Scientist: The target is an ASCH domain-containing protein: MTIKVNGKDVEAYRLIMRKTNALDILKGTKKIEIRDFSKTYGDMFIDPEKEKVYLKKMEEPDFEYIDKNGVAECDKIYKDTKYIYFTNYNNSWDLVAEIEQIFMLWFTDDDMEFLSKELNFHDLEESYKEYKANGHDDNEDGTPAFFAIELKGVVSHRGLA

The starting antibody Fv is: VH: QVQLVQSGAEVKKPGSSVKVSCKASGGTLNFNIIGWVRQAPGQGLEWVGSVLPIWEYTNYARKFQGRVTITADKSSNIAYMELTSLRFEDTAVYYCARMGNPIYISPRRDRTKNNTVWGQGTTVTVSS VL: QSALTQPPSASGSPGQSVTISCTGTYNDDEPLGGVSWYQQHAGKVPKLMIFEGSKRPSGVPDRFSGSKSGNTASLTVSGLQAEDEADYYCSSLSFGDLSMVFGGGTKLTVL

Computed backbone of the complex, before any changes:
């Protein structure tokens, strides 16, 4: 969707969220939003042309999964959109946030440790504990489970405070 | 563990069509290249075509362009290969294979694992 | 790569080493990418022995090794055993266009 930021038209993702979570973003206590790794969010976030470039890079014999700046090559496939417009179904409030980065998460010990240690993010820990208690291996099939959206800050809001 | 189970053997007349299915269990097809490979009696392995189910990308060997359609049903975890205008030389065992390198690999874990899996094969016999 | 060339046959006695070559024949301006090797016993499905030129899947003995020099990939089977008698195929996969190429196959005979 197109929105105004500092008088300029910019593209934004439109996401539905509970008001309590939006209030946590506004307060600065919530800095990462999690979405399922699904076709719905894949179609929203992924640029098909960047995806094709990524796939061609993977066939190179010297391909490295992490670039010199520590960025995963698979996380370079997202659209150029830098903003999220959060609201509810009735649009009774909204909040615009700037995106720091979008990255893929696997439901694994390594990724849970990364979230905890590097990002001080713990919201998935109980769900991961249940996932493992239900007999799942943390290395099973290597399928990404989530898109993680790291937020840079709040740009604007309406109807929240 | 991922397993691929293919549909049963088929006997077909020249000029007809065949649709072979490949159902995965123990893992998803959606993030891996799914290749279709055939082997005629006494012959080597021959690529027919591929699909990447998550984005529905396909490609076909030039020899089969215009006669083959490869699809995937992401929700049922089944890939399909349909070959039309069958000829006697299309008599072969048709395999599906899930290539072991998924298109997305976590930068935070060891990547030495490759889980390439083949289906059991589907014999297609073209005879009058 | 539009073609991969293998010798049609190879042989060795038990305990010996045998090397099977796989040469790209169409595009010598581009290095041969990560090659896979498949073993196929008569009447069986192919089994992955080597991927990405030299890596072994779990459960494949270390007497199977892969290497590459220029536009030629090689599969070496050391300590040859009777059960190694099979057809061997090299293969190349392109992620960019989803295409695969197979060599013509090498029948390995254990004498």
């Amino acid at each position: 969707m197109t929105i105004k930021v500092n008088g300029k038209d910019v593209e934004a993702y439109r996401l539905i969220m509970r008001k309590t979570n939006a209030l946590d973003i506004l307060k600065g206590t919530k800095k990462i939003e999690i979405r399922d790794f699904s076709k719905t969010y894949g179609d929203m976030f992924i640029d098909p042309e960047k995806e094709k470039v990524y796939l061609k890079k993977m066939e190179e014999p010297d391909f490295e999964y992490i670039d010199k700046n520590g960025v995963a090559e698979c996380d370079k496939i997202y659209k150029d959109t830098k903003y999220i417009y959060f609201t509810n179904y009735n649009n009774s409030w909204d909040l615009v946030a700037e995106i720091e980065q979008i990255f893929m998460l696997w439901f694994t010990d390594d990724d849970m440790e990364f979230l905890s240690k590097e990002l001080n993010f713990h919201d998935l820990e109980e769900s991961y504990k249940e996932y493992k208690a239900n007999g799942h291996d943390d290395n099973e099939d290597g399928t990404p489970a989530f898109f993680a959206i790291e937020l840079k800050g709040v740009v604007s809001h309406r109807g929240l405070a | 563990q991922v397993q691929l189970v293919q549909s049963g053997a088929e006997v077909k007349k020249p000029g007809s069509s065949v649709k072979v299915s490949c159902k995965a269990s123990g893992g998803t097809l959606n993030f891996n290249i799914i290749g279709w490979v055939r082997q005629a009696p006494g012959q080597g392995l021959e690529w027919v075509g591929s699909v990447l189910p998550i984005w529905e990308y396909t490609n076909y060997a030039r020899k089969f362009q215009g006669r083959v359609t490869i699809t995937a049903d992401k929700s049922s975890n089944i890939a399909y290969m349909e070959l039309t205008s069958l000829r006697f030389e299309d008599t072969a065992v048709y395999y599906c294979a899930r290539m072991g390198n998924p298109i997305y690999i976590s930068p935070r874990r060891d990547r030495t694992k490759n889980n390439t899996v083949w289906g059991q094969g589907t014999t297609v016999t073209v005879s009058s | 790569q539009s073609a991969l060339t293998q010798p049609p046959s190879a042989s060795g006695s038990p305990g010996q080493s045998v090397t099977i070559s796989c040469t790209g024949t169409y595009n010598d301006d581009e290095p041969l990418g990560g090659v896979s090797w498949y073993q196929q016993h008569a009447g069986k499905v192919p089994k992955l022995m080597i991927f990405e030129g030299s890596k072994r899947p779990s459960g494949v003995p270390d007497r199977f090794s892969g290497s590459k020099s220029g536009n030629t990939a090689s599969l070496t089977v050391s300590g040859l055993q009777a059960e190694d008698e099979a057809d061997y195929y090299c293969s190349s996969l392109s992620f960019g266009d989803l295409s695969m190429v197979f060599g013509g196959g090498t029948k390995l005979t254990v004498l």

Where do they meet?

Colleague: I number each chain sequentially, marking heavy-chain residues H: and light-chain residues L:, with target residues unprefixed. CDR-H3 lies against Phe37, Tyr54, Met104 and Trp106 and reaches Asp111. CDR-H2 and CDR-L3 meet the helix bearing Glu51, Leu55 and Glu59. Every structure and binding outcome here is an in silico prediction, not a measurement.

Scientist: Starting with this design as the current lead, what about H:p.Ile103Val in CDR-H3 with L:p.Gly96Phe in CDR-L3?

Colleague: Predicted binding is unchanged. The shorter valine loses Leu55 but keeps the backbone hydrogen bond to Tyr54. The phenylalanine adds packing against Lys52 and Lys56, with no net benefit.

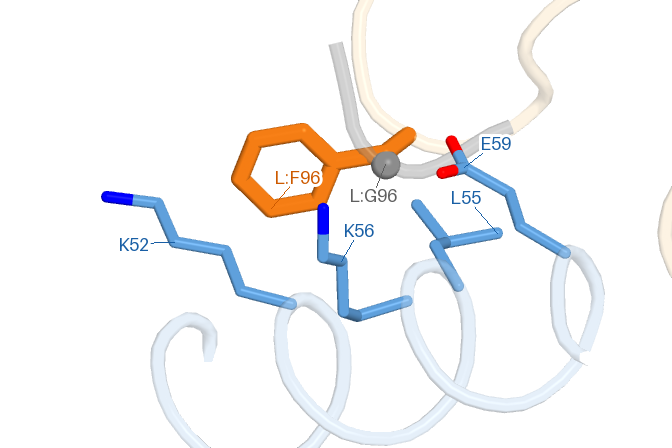
L:p.Gly96Phe beside Lys52, Lys56 and Glu59, with the old side chain gray, the new one orange and target residues blue. Throughout, dashed lines are the polar contacts of just the one model drawn; some don't hold up in repeat predictions, and the text doesn't count them.

Scientist: And H:p.Trp55Phe in CDR-H2 with H:p.Tyr104Pro?

Colleague: That candidate ranks far worse, with no reliable binding arrangement. Both original residues hydrogen-bond to Glu51, and H:Tyr104 nestles among Phe37, Tyr54, Ile77, Met104, Trp106 and Pro144. Proline probably cannot fill that hydrophobic pocket, though either change could contribute.

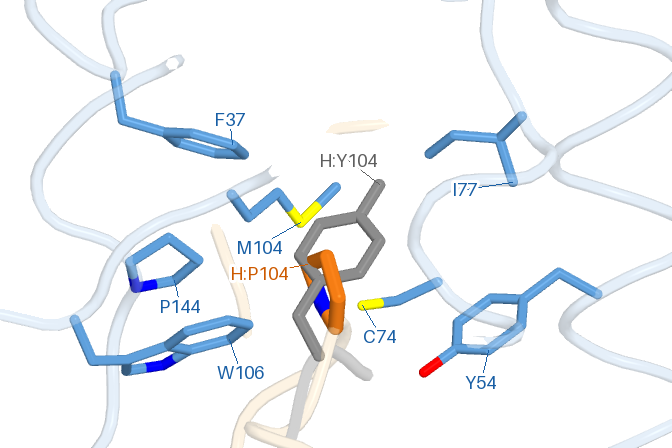
H:p.Tyr104Pro among Phe37, Tyr54, Met104 and Trp106.

Scientist: What do H:p.Tyr57Ala in CDR-H2 and H:p.Arg109Lys in CDR-H3 do?

Colleague: The ranking holds level. Alanine gives up the tyrosine's contact with Leu55, which seems dispensable. Lysine keeps the positive charge and, like arginine, only brushes Asp110, Asp138 and Asn139.

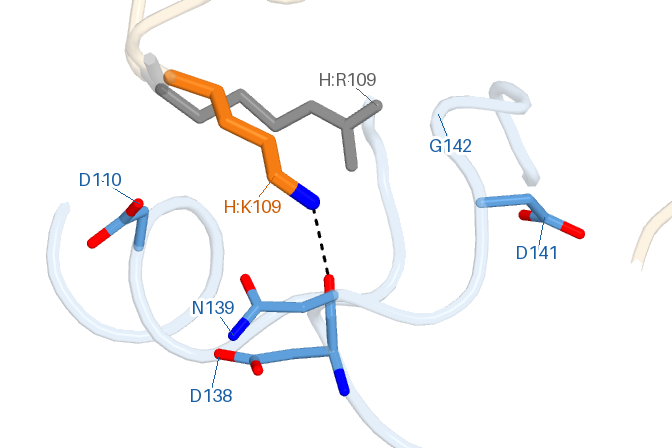
H:p.Arg109Lys near Asp110, Asp138 and Asn139.

Scientist: How about H:p.Tyr104Arg with L:p.Phe95Trp in CDR-L3?

Colleague: Predicted binding is far weaker, and the antibody's placement becomes uncertain. L:Phe95 originally rests on Leu55, Met58 and Glu59, and tryptophan is still aromatic. Arginine brings charge to a largely nonpolar pocket, making it the likelier cause.

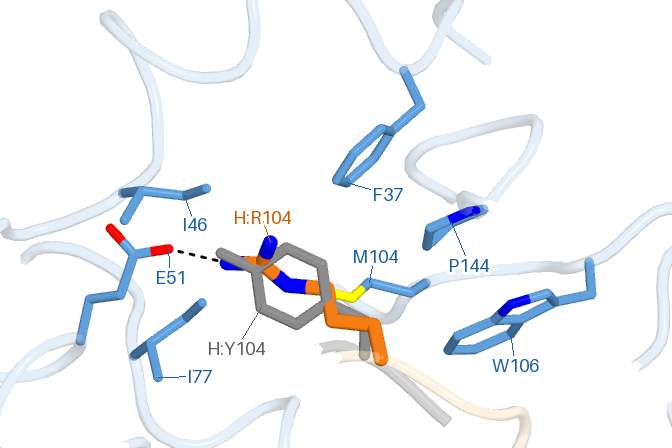
H:p.Tyr104Arg with Phe37, Glu51, Met104 and Trp106.

Scientist: Suppose we pair H:p.Tyr104Glu with H:p.Arg111Asn, also in CDR-H3?

Colleague: This is predicted to diminish binding sharply, leaving no dependable pose. H:Arg111 has no stable contact to lose. Glutamate removes the ring and would put negative charge near Glu51, a plausible double penalty.

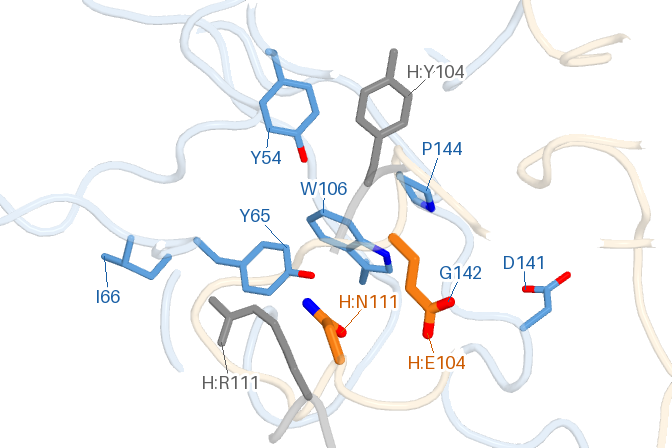
H:p.Tyr104Glu and H:p.Arg111Asn with Tyr54, Tyr65, Trp106 and Pro144.

Scientist: And H:p.Tyr104Gln with H:p.Arg109Tyr?

Colleague: It ranks far worse, without a trustworthy pose. Glutamine is neutral and can hydrogen-bond, but lacks tyrosine's flat packing surface. Since H:Arg109 only grazes the target, I suspect the missing ring.

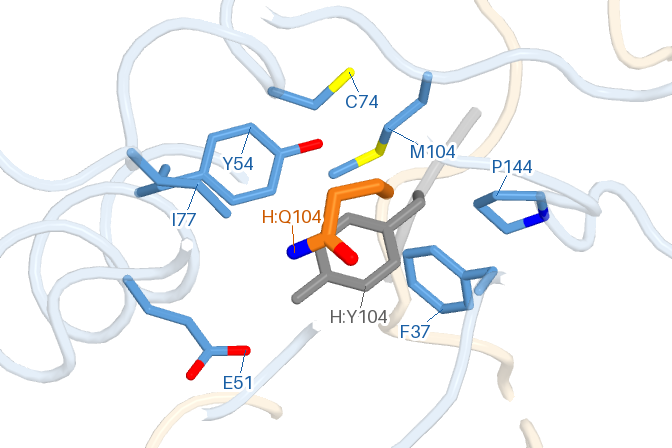
H:p.Tyr104Gln among Phe37, Glu51, Tyr54 and Met104.

Scientist: What follows from H:p.Arg108Pro in CDR-H3 and L:p.Ser94Trp in CDR-L3?

Colleague: Predicted binding stays about the same. Proline forfeits a salt bridge with Asp111, packing on Phe114 and a hydrogen bond to the Met104 backbone. Tryptophan trades serine's hydrogen bond to Glu59 for packing. New hydrogen bonds from H:Tyr104 to Trp106 and H:Arg111 to Phe63 may compensate.

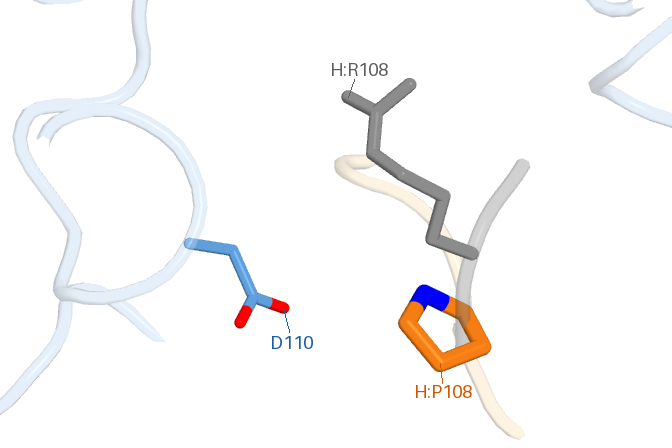
H:p.Arg108Pro near Asp110, with the old binder laid onto the new pose.

Scientist: What about H:p.Tyr104Trp with nearby H:p.Ser106Asn?

Colleague: The pair is predicted to diminish binding greatly. Asparagine keeps serine's contacts with Trp106 and Asp111. The bulkier tryptophan occupies the pocket but loses the Glu51 hydrogen bond and packing on Trp106, suggesting that aromatic character alone is insufficient.

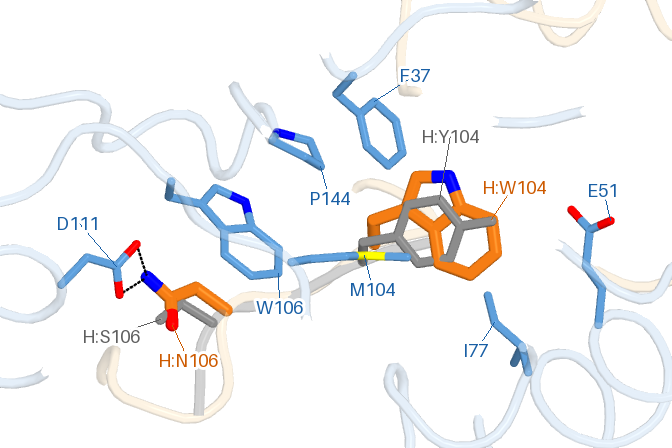
H:p.Tyr104Trp and H:p.Ser106Asn with Phe37, Glu51, Trp106 and Asp111.

Scientist: And H:p.Tyr57Phe with L:p.Phe95Ala?

Colleague: Predicted binding is weaker. Both positions let go of Leu55, and the alanine also loses Met58 while staying on Glu59. Uncovering that hydrophobic helix face may be the cost, but the changes cannot be separated.

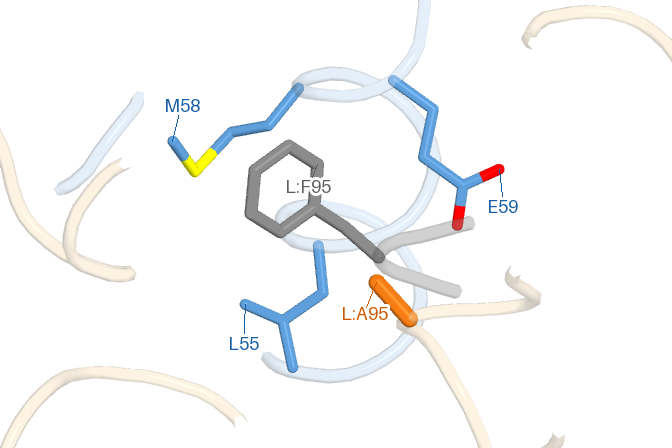
L:p.Phe95Ala beside Leu55, Met58 and Glu59.

Scientist: How do H:p.Ile103Pro and H:p.Arg111Lys fare?

Colleague: They rank alongside the current lead. Proline loses Leu55 yet preserves the backbone bond to Tyr54, as valine does, and lysine picks up Tyr65. Position H:103 appears tolerant.

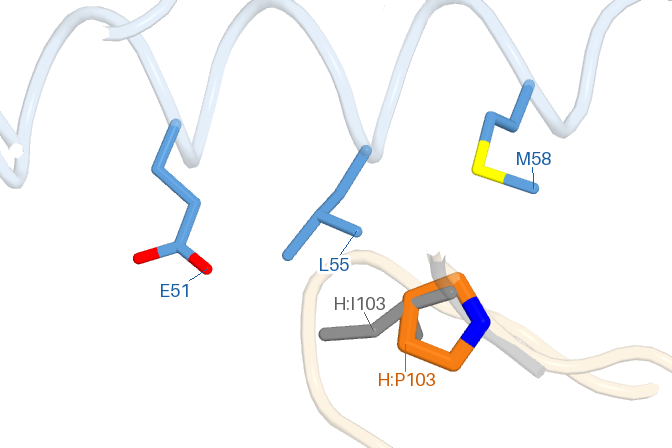
H:p.Ile103Pro near Glu51, Leu55 and Met58.

Scientist: What about H:p.Gly26Ala in CDR-H1 with L:p.Phe95Trp?

Colleague: Predicted binding hardly moves. Neither residue at H:26 engages the target, and tryptophan retains Met58 and Glu59 while losing Leu55. That tolerance points to H:p.Tyr104Arg as the problem in their earlier pairing.

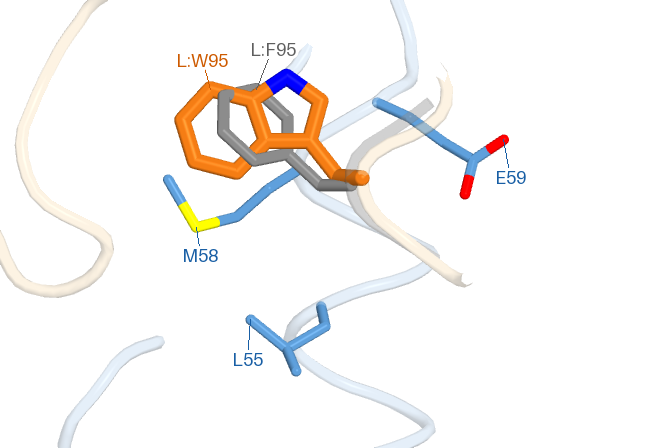
L:p.Phe95Trp beside Leu55, Met58 and Glu59.

Scientist: And H:p.Trp55Leu with H:p.Pro107Ala in CDR-H3?

Colleague: This is predicted to boost binding, and becomes the current lead. Leucine still touches Glu51 but loses the hydrogen bond, along with Gly42 and Ile46. Alanine only skims Ile66 and Ala72, where proline packs. These losses don't explain the gain, though the smaller residues may let the loops resettle: H:Arg109 now forms a salt bridge with Glu140.

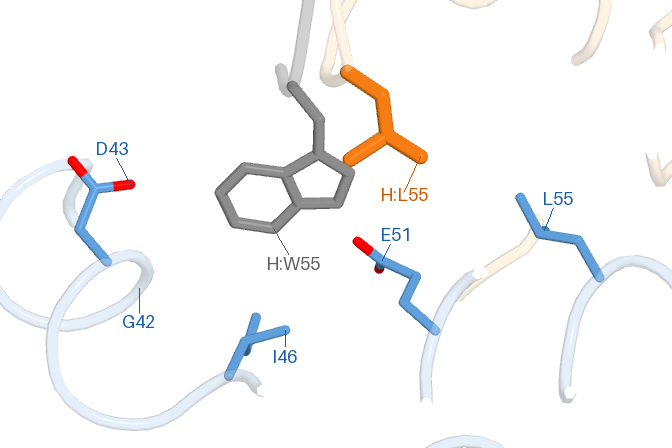
H:p.Trp55Leu near Gly42, Ile46 and Glu51.

Scientist: On that background, what do H:p.Thr28Leu in CDR-H1 and H:p.Ser106Ala do?

Colleague: The candidate ranks far worse. Leucine loses threonine's contact with Gly142, and alanine, lacking a hydroxyl, cannot hydrogen-bond to Asp111. The antibody shifts, breaking the links from H:Arg108 to Met104 and H:Arg109 to Glu140. Either small polar residue might help hold it in place.

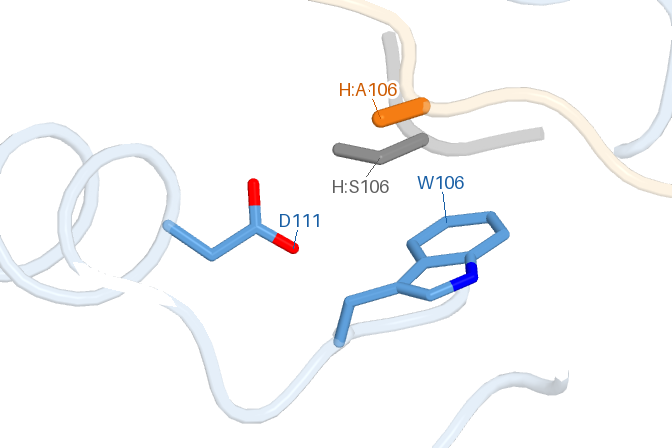
H:p.Ser106Ala beside Trp106 and Asp111.

Scientist: How about H:p.Tyr57Phe with H:p.Arg109Tyr?

Colleague: Weaker binding is predicted. Position H:57 loses only a glancing contact with Leu55, while neutral tyrosine at H:109 gives up salt bridges with Glu140 and Asp141. The lost charge is a plausible cause, although H:p.Tyr57Phe also appears in an earlier setback.

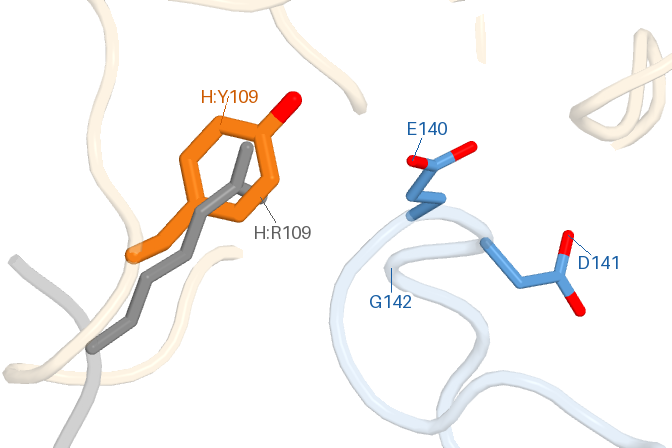
H:p.Arg109Tyr near Glu140, Asp141 and Gly142.

Scientist: And H:p.Tyr57Lys with H:p.Ile103Leu?

Colleague: Predicted binding is stronger, so both changes join the current lead. Lysine makes no lasting contact, and leucine keeps isoleucine's contacts with Tyr54 and Leu55. The gain may come from a shifted pose: H:Val2 reaches Asp137, H:Thr28 meets Tyr131 and His136, and H:Phe31 moves from Phe37 toward Tyr131. Which change drives this is unclear.

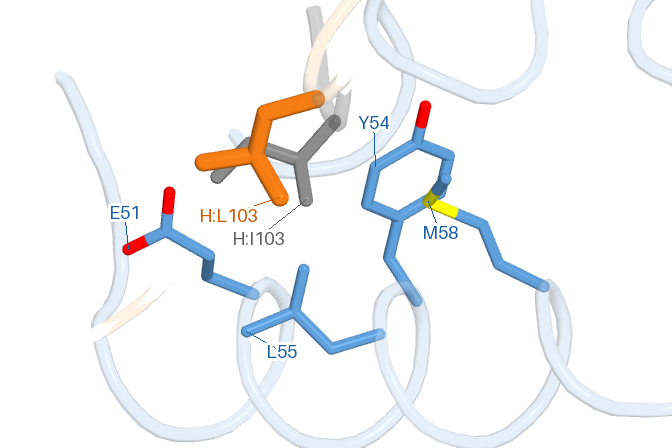
H:p.Ile103Leu beside Tyr54, Leu55 and Met58.

Scientist: What about H:p.Phe31Thr in CDR-H1 with L:p.Asp28Arg in CDR-L1?

Colleague: It ranks worse. Position L:28 stays clear of the target. Threonine touches Thr143 but loses the backbone bonds to it and the ring's packing on Tyr131, Asn139 and Ala145. The new H:Val2 and H:Thr28 contacts vanish too, suggesting that phenylalanine steadies this edge.

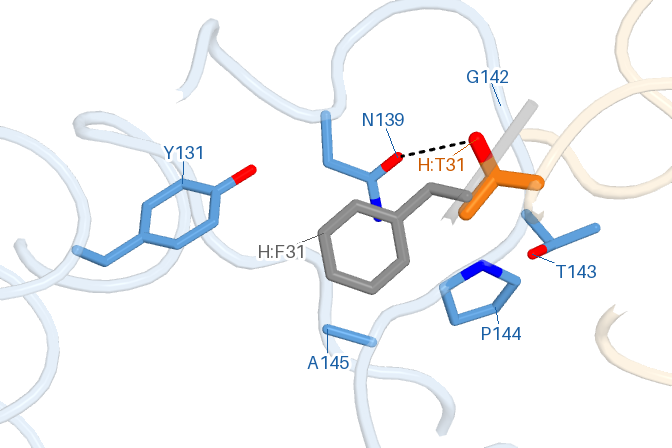
H:p.Phe31Thr among Tyr131, Asn139, Thr143 and Ala145.

Scientist: And H:p.Asn101Lys in CDR-H3 with H:p.Tyr104Phe?

Colleague: They are predicted to diminish binding. Lysine abandons asparagine's hydrogen bonds to Asp141 and Thr143 and lies against Tyr65. Phenylalanine fills the pocket but has no hydroxyl for Glu51. The pose shifts, and either polar loss could be responsible.

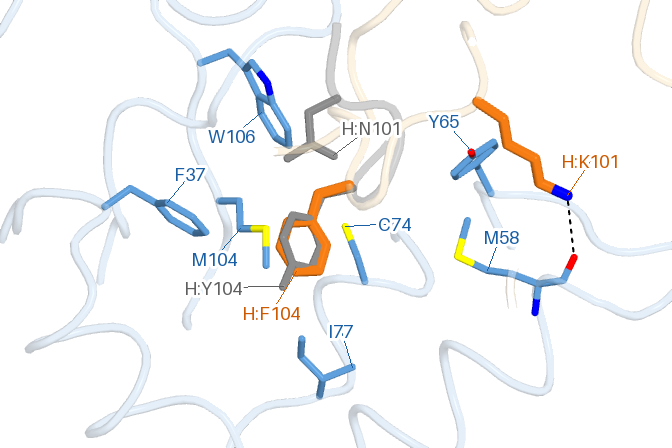
H:p.Tyr104Phe and H:p.Asn101Lys with Phe37, Tyr65, Met104 and Trp106.

Scientist: Which design comes out best?

Colleague: The one carrying H:p.Trp55Leu, H:p.Tyr57Lys, H:p.Ile103Leu and H:p.Pro107Ala. It ranks far better than the start, with a confidently modelled interface: VH: QVQLVQSGAEVKKPGSSVKVSCKASGGTLNFNIIGWVRQAPGQGLEWVGSVLPILEKTNYARKFQGRVTITADKSSNIAYMELTSLRFEDTAVYYCARMGNPLYISARRDRTKNNTVWGQGTTVTVSS VL: QSALTQPPSASGSPGQSVTISCTGTYNDDEPLGGVSWYQQHAGKVPKLMIFEGSKRPSGVPDRFSGSKSGNTASLTVSGLQAEDEADYYCSSLSFGDLSMVFGGGTKLTVL

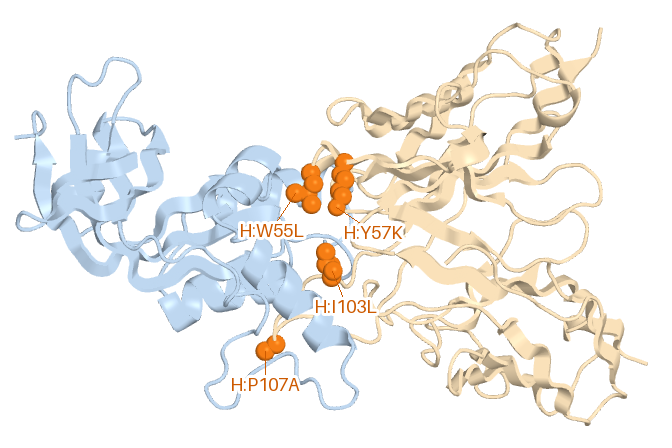
The whole final complex, with the target pale blue, the binder pale orange and side chains that differ from the start as orange spheres.

Scientist: So what does this target want from a binder?

Colleague: Above all, the predictions favor tyrosine at H:104, its ring in the Phe37, Met104 and Trp106 pocket and its hydroxyl toward Glu51. Every candidate replacing it ranks worse, though always with a second change.

Around it, they favor an aromatic H:Phe31 against Tyr131, small polar residues at H:28, H:101 and H:106, and positive charge facing the acidic loop from Asp137 to Asp141, supplied by H:Arg98, H:Arg109 and H:Lys113. Leucine suits H:55 and H:103, alongside alanine at H:107 and lysine at H:57, although those gains come in pairs. The H:Arg108 salt bridge with Asp111 appears replaceable in the starting pose.

Avoid charge, proline or extra bulk at H:104, and be wary of shrinking H:Phe31 or neutralizing H:Arg109. Judge each change by the whole modelled interface, since both improvements bring new contacts away from the changed residues.